Q: A valine on one of the target's strands lies at the heart of this site. The target is a NIPSNAP family containing protein from Nocardioides, and the binder is a nanobody.

The target sequence: MQLRLRTYTLREGREAEFVERWNETLVPLRREVGFEVLGSWFSAATREFVWIVGWPGEGDYDAAEQAYYDSPLRAQVPWDAAEYVEAVDIRAVDDVFTAR

The starting nanobody: QVQLVESGGGSVQAGGSLRLSCVASGDTSKIESMGWFRQAPGKEREGVAALRTKDGRTYYADSVKGRFTVSLDNAKNTVYLQMNSLKPEDTALYYCAATLVIIRNLPSLPAADYWGQGTQVTVSA

Predicted starting complex, target first:
């Protein structure tokens, strides 16, 4: 499964609202279009929201992500990420946790 | 609202050069980065180069590093892509993109808020 580690620095004072909207809106939408959401974490000290999303389907992750952002469902989300997010880092990662 | 308009695409022989331009208009004061994607026939869209508008930091795909240079003219709200030593593999539709968030690496550019229509670059052997 192709994974992306996404790290968002959240705008001061907008952290709790973002976490609520991410859980209520973006997670269900990601799942509806075929992504897996593997986890999310928040560091209050750095205001960083960290989450891992995977593409288990056929084809490349970047193609699936482009289709997601181009979808009518994603376009209907009634809020902009820039209202909550100051900075973004996205990395392709491998699951190396074999001792489960 | 931001509009992005690309220009400068065309046909060139391998080893040649082209310079792409992307003019941003509208509410440009909130733009944090501008950059370039490309999509070749039968391939997915890939990030090529990006620049952070406020501190000038740049990012490049490994495939273009040393050959392409991204730059910004703040007075004209225009980002450029200077493409040198062009190869047939560089043939693609090139898109300008702009973000309202700070990007910390090139893979973050797909979260761009605004996209241009694209300009074709064709490199013949």

How do they meet?

A: All the structures and binding effects here are computed, not measured. That valine is target V88, with each chain numbered sequentially rather than by an antibody scheme. The binder's CDR3 loop runs along its strand, where binder I102 and R104 form backbone hydrogen bonds with it. In the binder's framework, E44 lies near target D60 and D62, and R45 rests against target Q66.

Q: What happens with V to I at position 101, in CDR3?

A: The modelled interaction gets much weaker. Binder V101 nestles against target A82, V85 and V88, whereas the isoleucine candidate has no reliable placement. The extra methyl group may be hard to accommodate in this particular design.

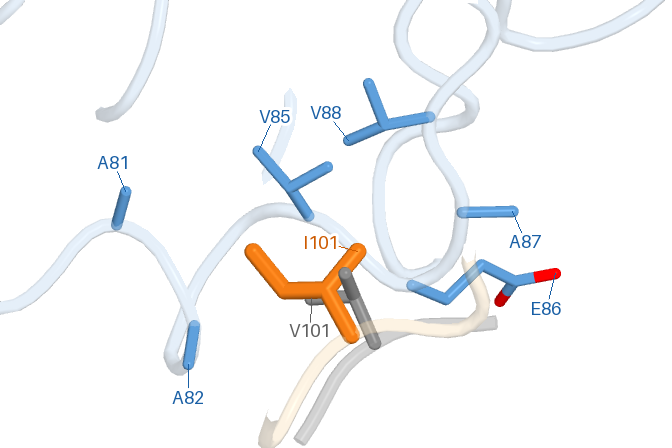
V to I at position 101, with the old side chain gray, the new one orange, and target A81, A82 and V85 through V88 blue. Throughout, dashed lines are the polar contacts of just the one model drawn; the description keeps to bonds found in a majority of the models.

Q: And P to A at position 110, further along the loop?

A: It scores far below the starting design. Binder P110 only grazes target Y69, yet with alanine no dependable binding arrangement emerges. That faint contact doesn't explain so large a loss.

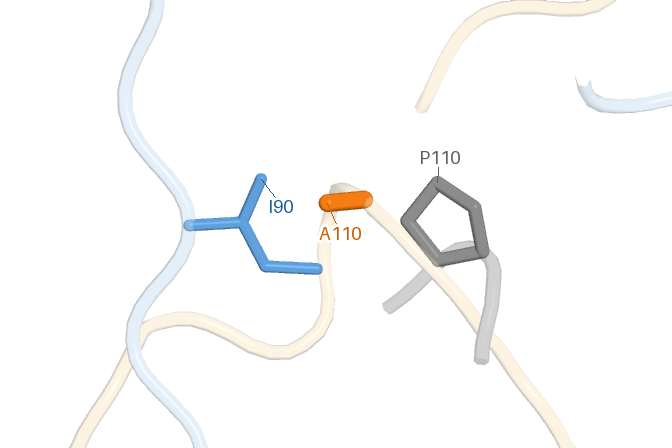
P to A at position 110, overlaid on the earlier pose, with target I90.

Q: What about I to K at position 103 together with N to K at position 105?

A: The pair is predicted to be very harmful. Binder I103 hardly reaches target V88, but binder N105 lies against target D89 and hydrogen bonds to both it and the backbone of target I90. The candidate cannot be placed with confidence. Losing the asparagine's bonds is a plausible cause, though the two effects can't be separated.

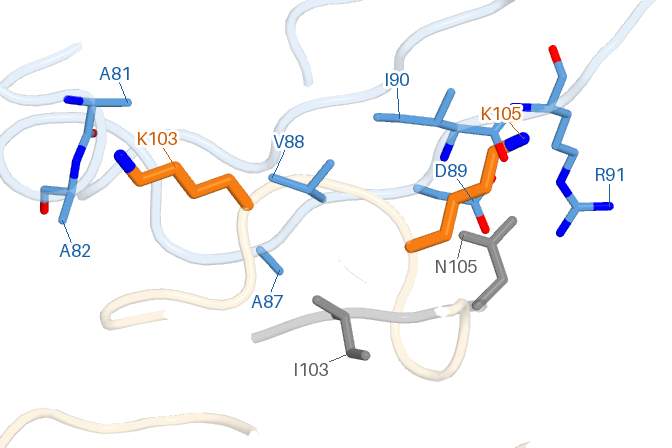
I to K at position 103 and N to K at position 105, overlaid on the earlier pose, with target A81, A82 and A87 through R91.

Q: How does N to H at position 105 fare alone?

A: It is predicted to be strongly deleterious, and the binder's position becomes uncertain. Histidine can form hydrogen bonds, but its ring probably can't reproduce the small amide's fit to target D89 and I90.

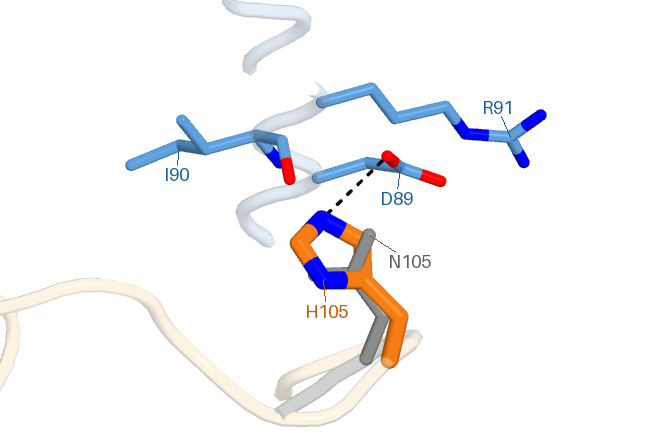
N to H at position 105, with target D89, I90 and R91.

Q: What does S to M at position 108, also in CDR3, do?

A: The modelled interaction gets far weaker. Binder S108 sits against target V88 and hydrogen bonds to the target backbone at V88 and I90. Methionine yields no trustworthy pose, perhaps because a long side chain lacks room so near the strand.

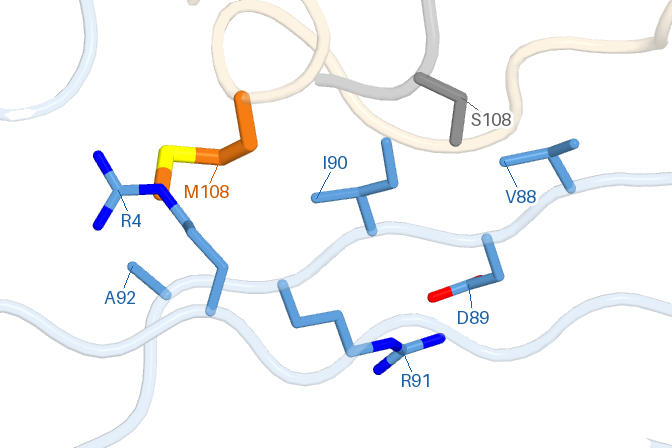
S to M at position 108, overlaid on the earlier pose, with target R4 and V88 through A92.

Q: And S to R at position 108?

A: This candidate scores below the starting design. The arginine trades serine's strand contacts for a salt bridge with target D62, and it comes close to the like charge of target R4. Repulsion and the lost contacts may outweigh the new pairing.

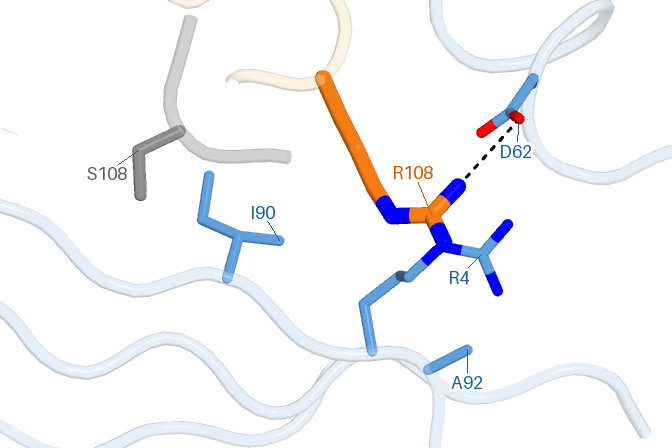
S to R at position 108, the old binder overlaid on the new pose, with target R4, D62, I90 and A92.

Q: What comes of P to V at position 110?

A: It is predicted to be very harmful. Proline's light touch on target Y69 gives way to a complex with no settled arrangement. Proline may help shape the loop, with valine, like alanine, offering nothing to make up for its loss.

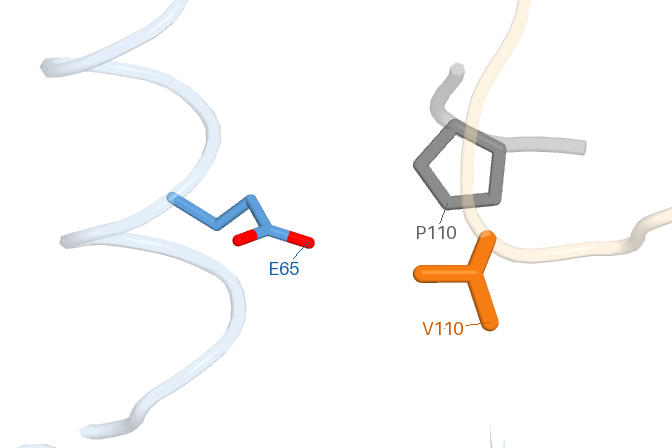
P to V at position 110, overlaid on the earlier pose, with target E65.

Q: What about K to R at position 30, in CDR1, with A to M at position 111, in CDR3?

A: The modelled interaction gets much stronger, and this candidate becomes the running best. Binder position 30 has no steady target contact with either residue. Binder A111 has none either, but M111 reaches target Y8 and V88, and binder P107 now meets target I90. Added hydrophobic packing is the likely reason, although neither replacement is tested alone.

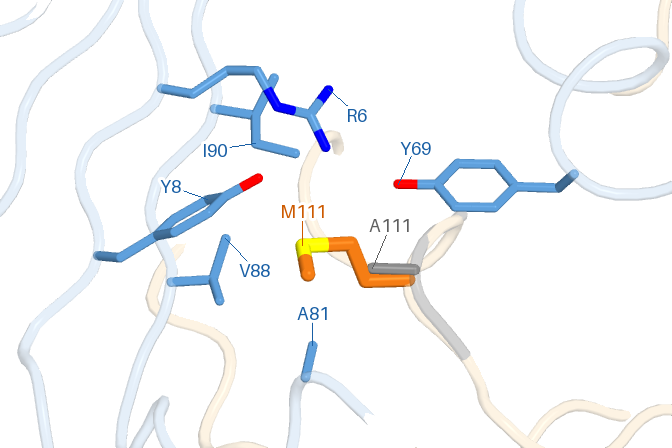
A to M at position 111, with target R6, Y8, Y69, A81, V88 and I90.

Q: How does I to V at position 103 fare on that design?

A: It scores below the running best. Either side chain only brushes target V88, and binder S108 even gains contact with target I90, so the contacts don't account for the drop.

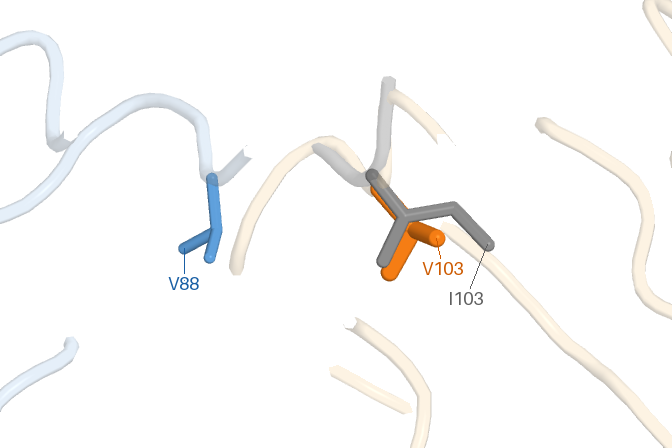
I to V at position 103, with target V88.

Q: And S to A at position 108?

A: This replacement is predicted to be beneficial and is carried forward. Serine's hydrogen bonds to the target backbone disappear, while alanine fits against target V88 and I90. A methyl group probably suits these nonpolar neighbours and avoids the cost of burying a hydroxyl. Alongside methionine and arginine, this suggests that small size matters here.

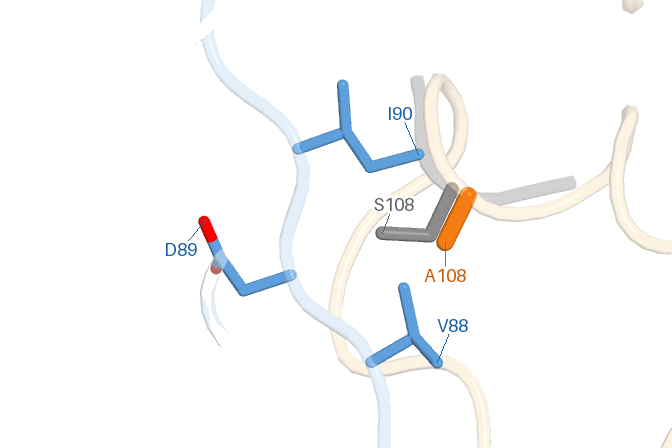
S to A at position 108, with target V88, D89 and I90.

Q: What happens with L to D at position 100 plus I to R at position 102, both in CDR3?

A: The modelled interaction gets weaker. Binder D100 gives up leucine's packing against target A82 and makes a backbone hydrogen bond to target R11. Binder R102 keeps the backbone pairing with target E86 and V88 and adds a salt bridge to E86. Binder V101 also loses target V85 and gains target A87. The new polar contacts may not repay the lost nonpolar ones, but neither replacement can be singled out.

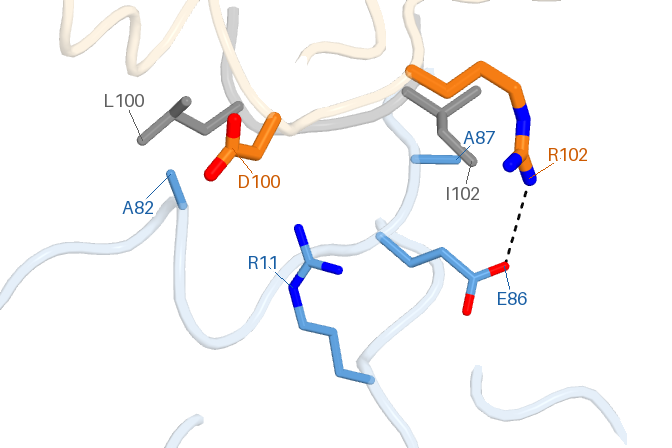
L to D at position 100 and I to R at position 102, with target R11, A82, E86 and A87.

Q: What does E to R at position 32, in CDR1, do?

A: It is predicted to be neutral, and the running best stays as it is. Neither residue holds a steady contact with the target, which probably explains why reversing the charge matters so little.

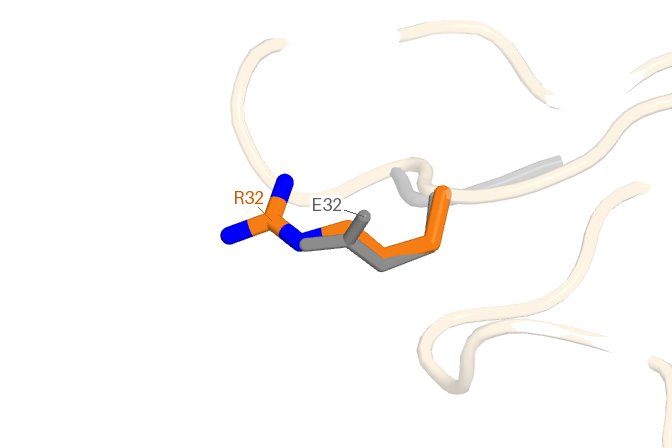
E to R at position 32, with no target residue near enough to draw.

Q: How about R to F at position 104 with P to S at position 107?

A: Together they are predicted to be harmless, but they aren't kept. Binder F104 still lies along target A87, V88 and D89, without arginine's hydrogen bonds to target T9 and the V88 backbone. Binder S107 touches target I90 as proline does. Elsewhere, binder N105 loses target D89 and binder M111 loses target Y8, while binder P110 and M111 gain target Y69. The gains and losses may cancel.

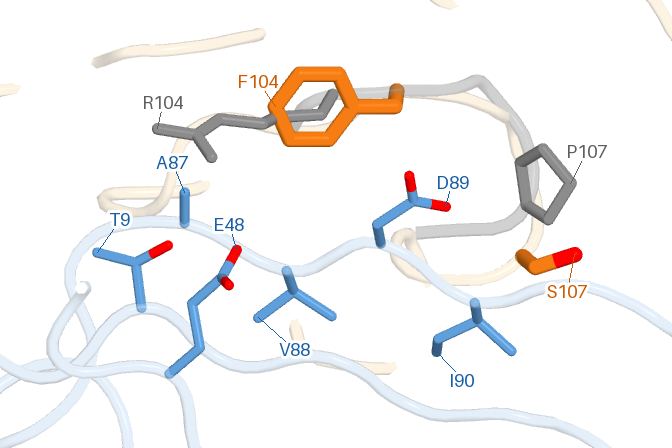
R to F at position 104 and P to S at position 107, with target T9, E48 and A87 through I90.

Q: And P to R at position 110?

A: It is predicted to be helpful and joins the running best. Where proline just skims target Y69, arginine lies against target D62 and E65, forms a salt bridge with D62 and hydrogen bonds to target Q66. Binder R45 loses a salt bridge with target D70. A long, positive side chain seems to suit this acidic helix in a way alanine and valine cannot, though those candidates come from the starting design.

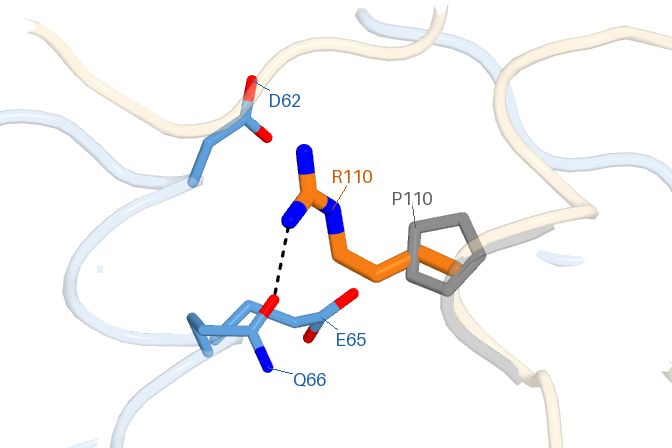
P to R at position 110, with target D62, E65 and Q66.

Q: What comes of N to Y at position 105?

A: The candidate scores far below the running best. Asparagine's bonds to target D89 and the I90 backbone give way to no reliable pose at all. The aromatic ring is probably too bulky for that close polar fit.

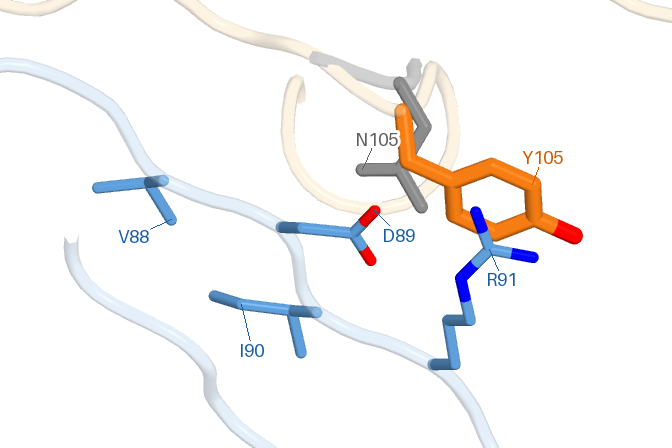
N to Y at position 105, with target V88 through R91.

Q: What does V to I at position 101 do in the current running best?

A: Here it is predicted to be neutral, so valine stays. Isoleucine keeps the contacts with target A82, V85 and V88 and adds target A81 and A87, with no evident benefit. The same replacement scores very poorly in the starting design, so the contacts acquired since may make the loop more tolerant.

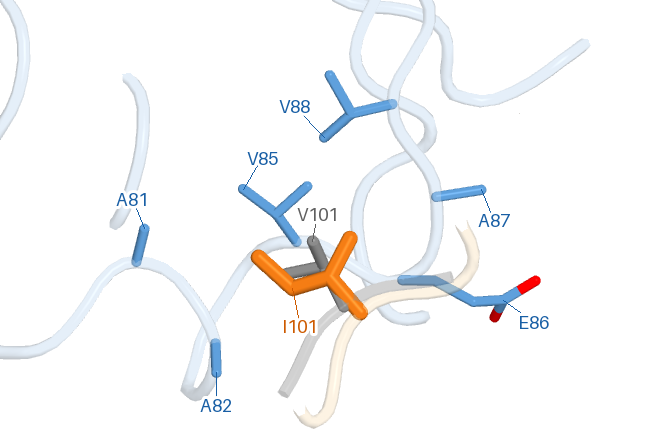
V to I at position 101, with target A81, A82 and V85 through V88.

Q: How does P to W at position 107 fare?

A: The modelled interaction gets weaker. Tryptophan rests on target I90 just as proline does, while binder I102 loses its packing against target E86. The large ring finds no new partner and may disturb how the loop sits.

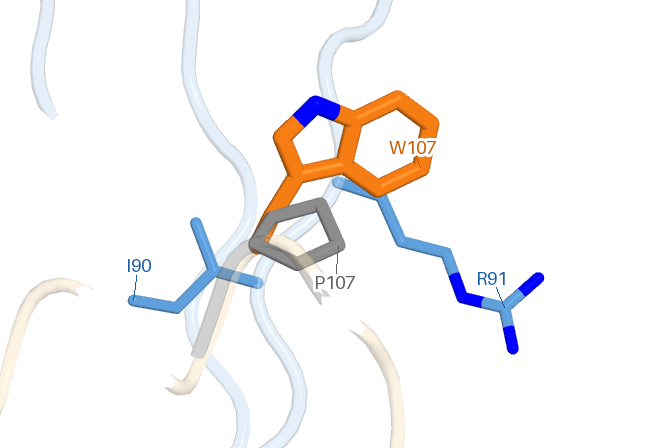
P to W at position 107, with target I90 and R91.

Q: And L to M at position 100 with N to Q at position 105?

A: The pair is predicted to be strongly deleterious. Binder M100 swaps packing against target A82 for a backbone hydrogen bond to target R11. Binder Q105 loses asparagine's hydrogen bonds and only grazes target V88 through R91. The binder shifts, and its I102, R104 and P107 lose their packing against target E86, A87 and I90, respectively. Glutamine's extra length would fit the other losses at position 105, but methionine may contribute too.

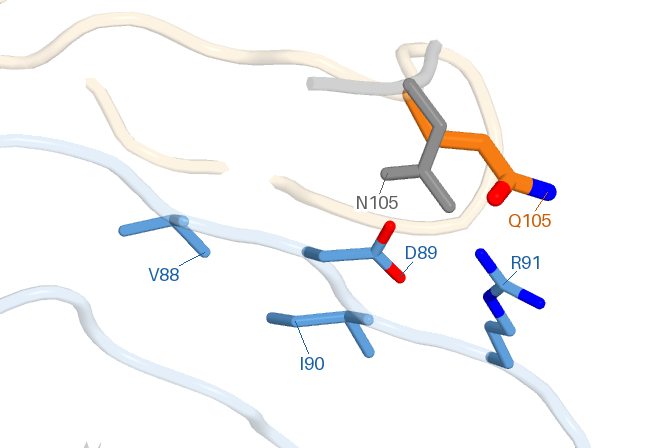
N to Q at position 105, with target V88 through R91.

Q: Which design comes out best overall?

A: It is the one carrying K to R at position 30, S to A at position 108, P to R at position 110 and A to M at position 111. It scores far above the start, and its interface is predicted with confidence.

Its sequence: QVQLVESGGGSVQAGGSLRLSCVASGDTSRIESMGWFRQAPGKEREGVAALRTKDGRTYYADSVKGRFTVSLDNAKNTVYLQMNSLKPEDTALYYCAATLVIIRNLPALRMADYWGQGTQVTVSA

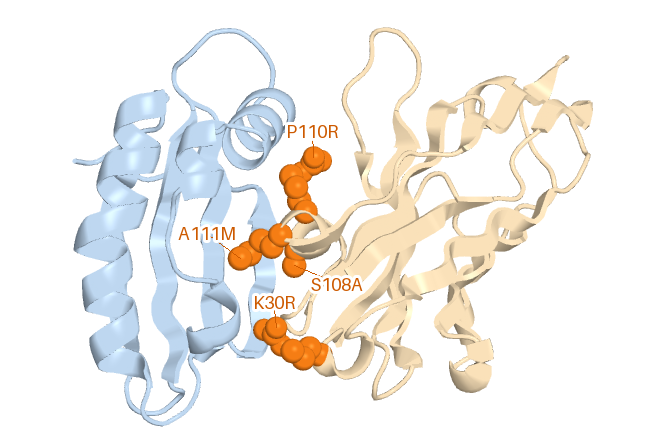
The whole final complex, with the target pale blue, the binder pale orange and the side chains that differ from the start as orange spheres.

Q: So what does this target want from a binder?

A: The predictions favor a CDR3 that pairs with the target strand around V88 through the backbones of binder positions 102 and 104, with nonpolar side chains at 100 to 102. They favor asparagine at binder position 105, bonding to target D89 and I90, and a small alanine at binder position 108. Arginine at binder position 110 suits the acidic helix around target D62. Methionine at binder position 111 covers target Y8, V88 and I90, though its benefit is seen only alongside binder R30.

On the binder, the predictions argue against replacing N105, adding bulk at 107 or 108, shortening I103, putting alanine or valine at 110, or introducing D100 and R102 together. A new salt bridge appears most useful when the packing along the strand stays intact.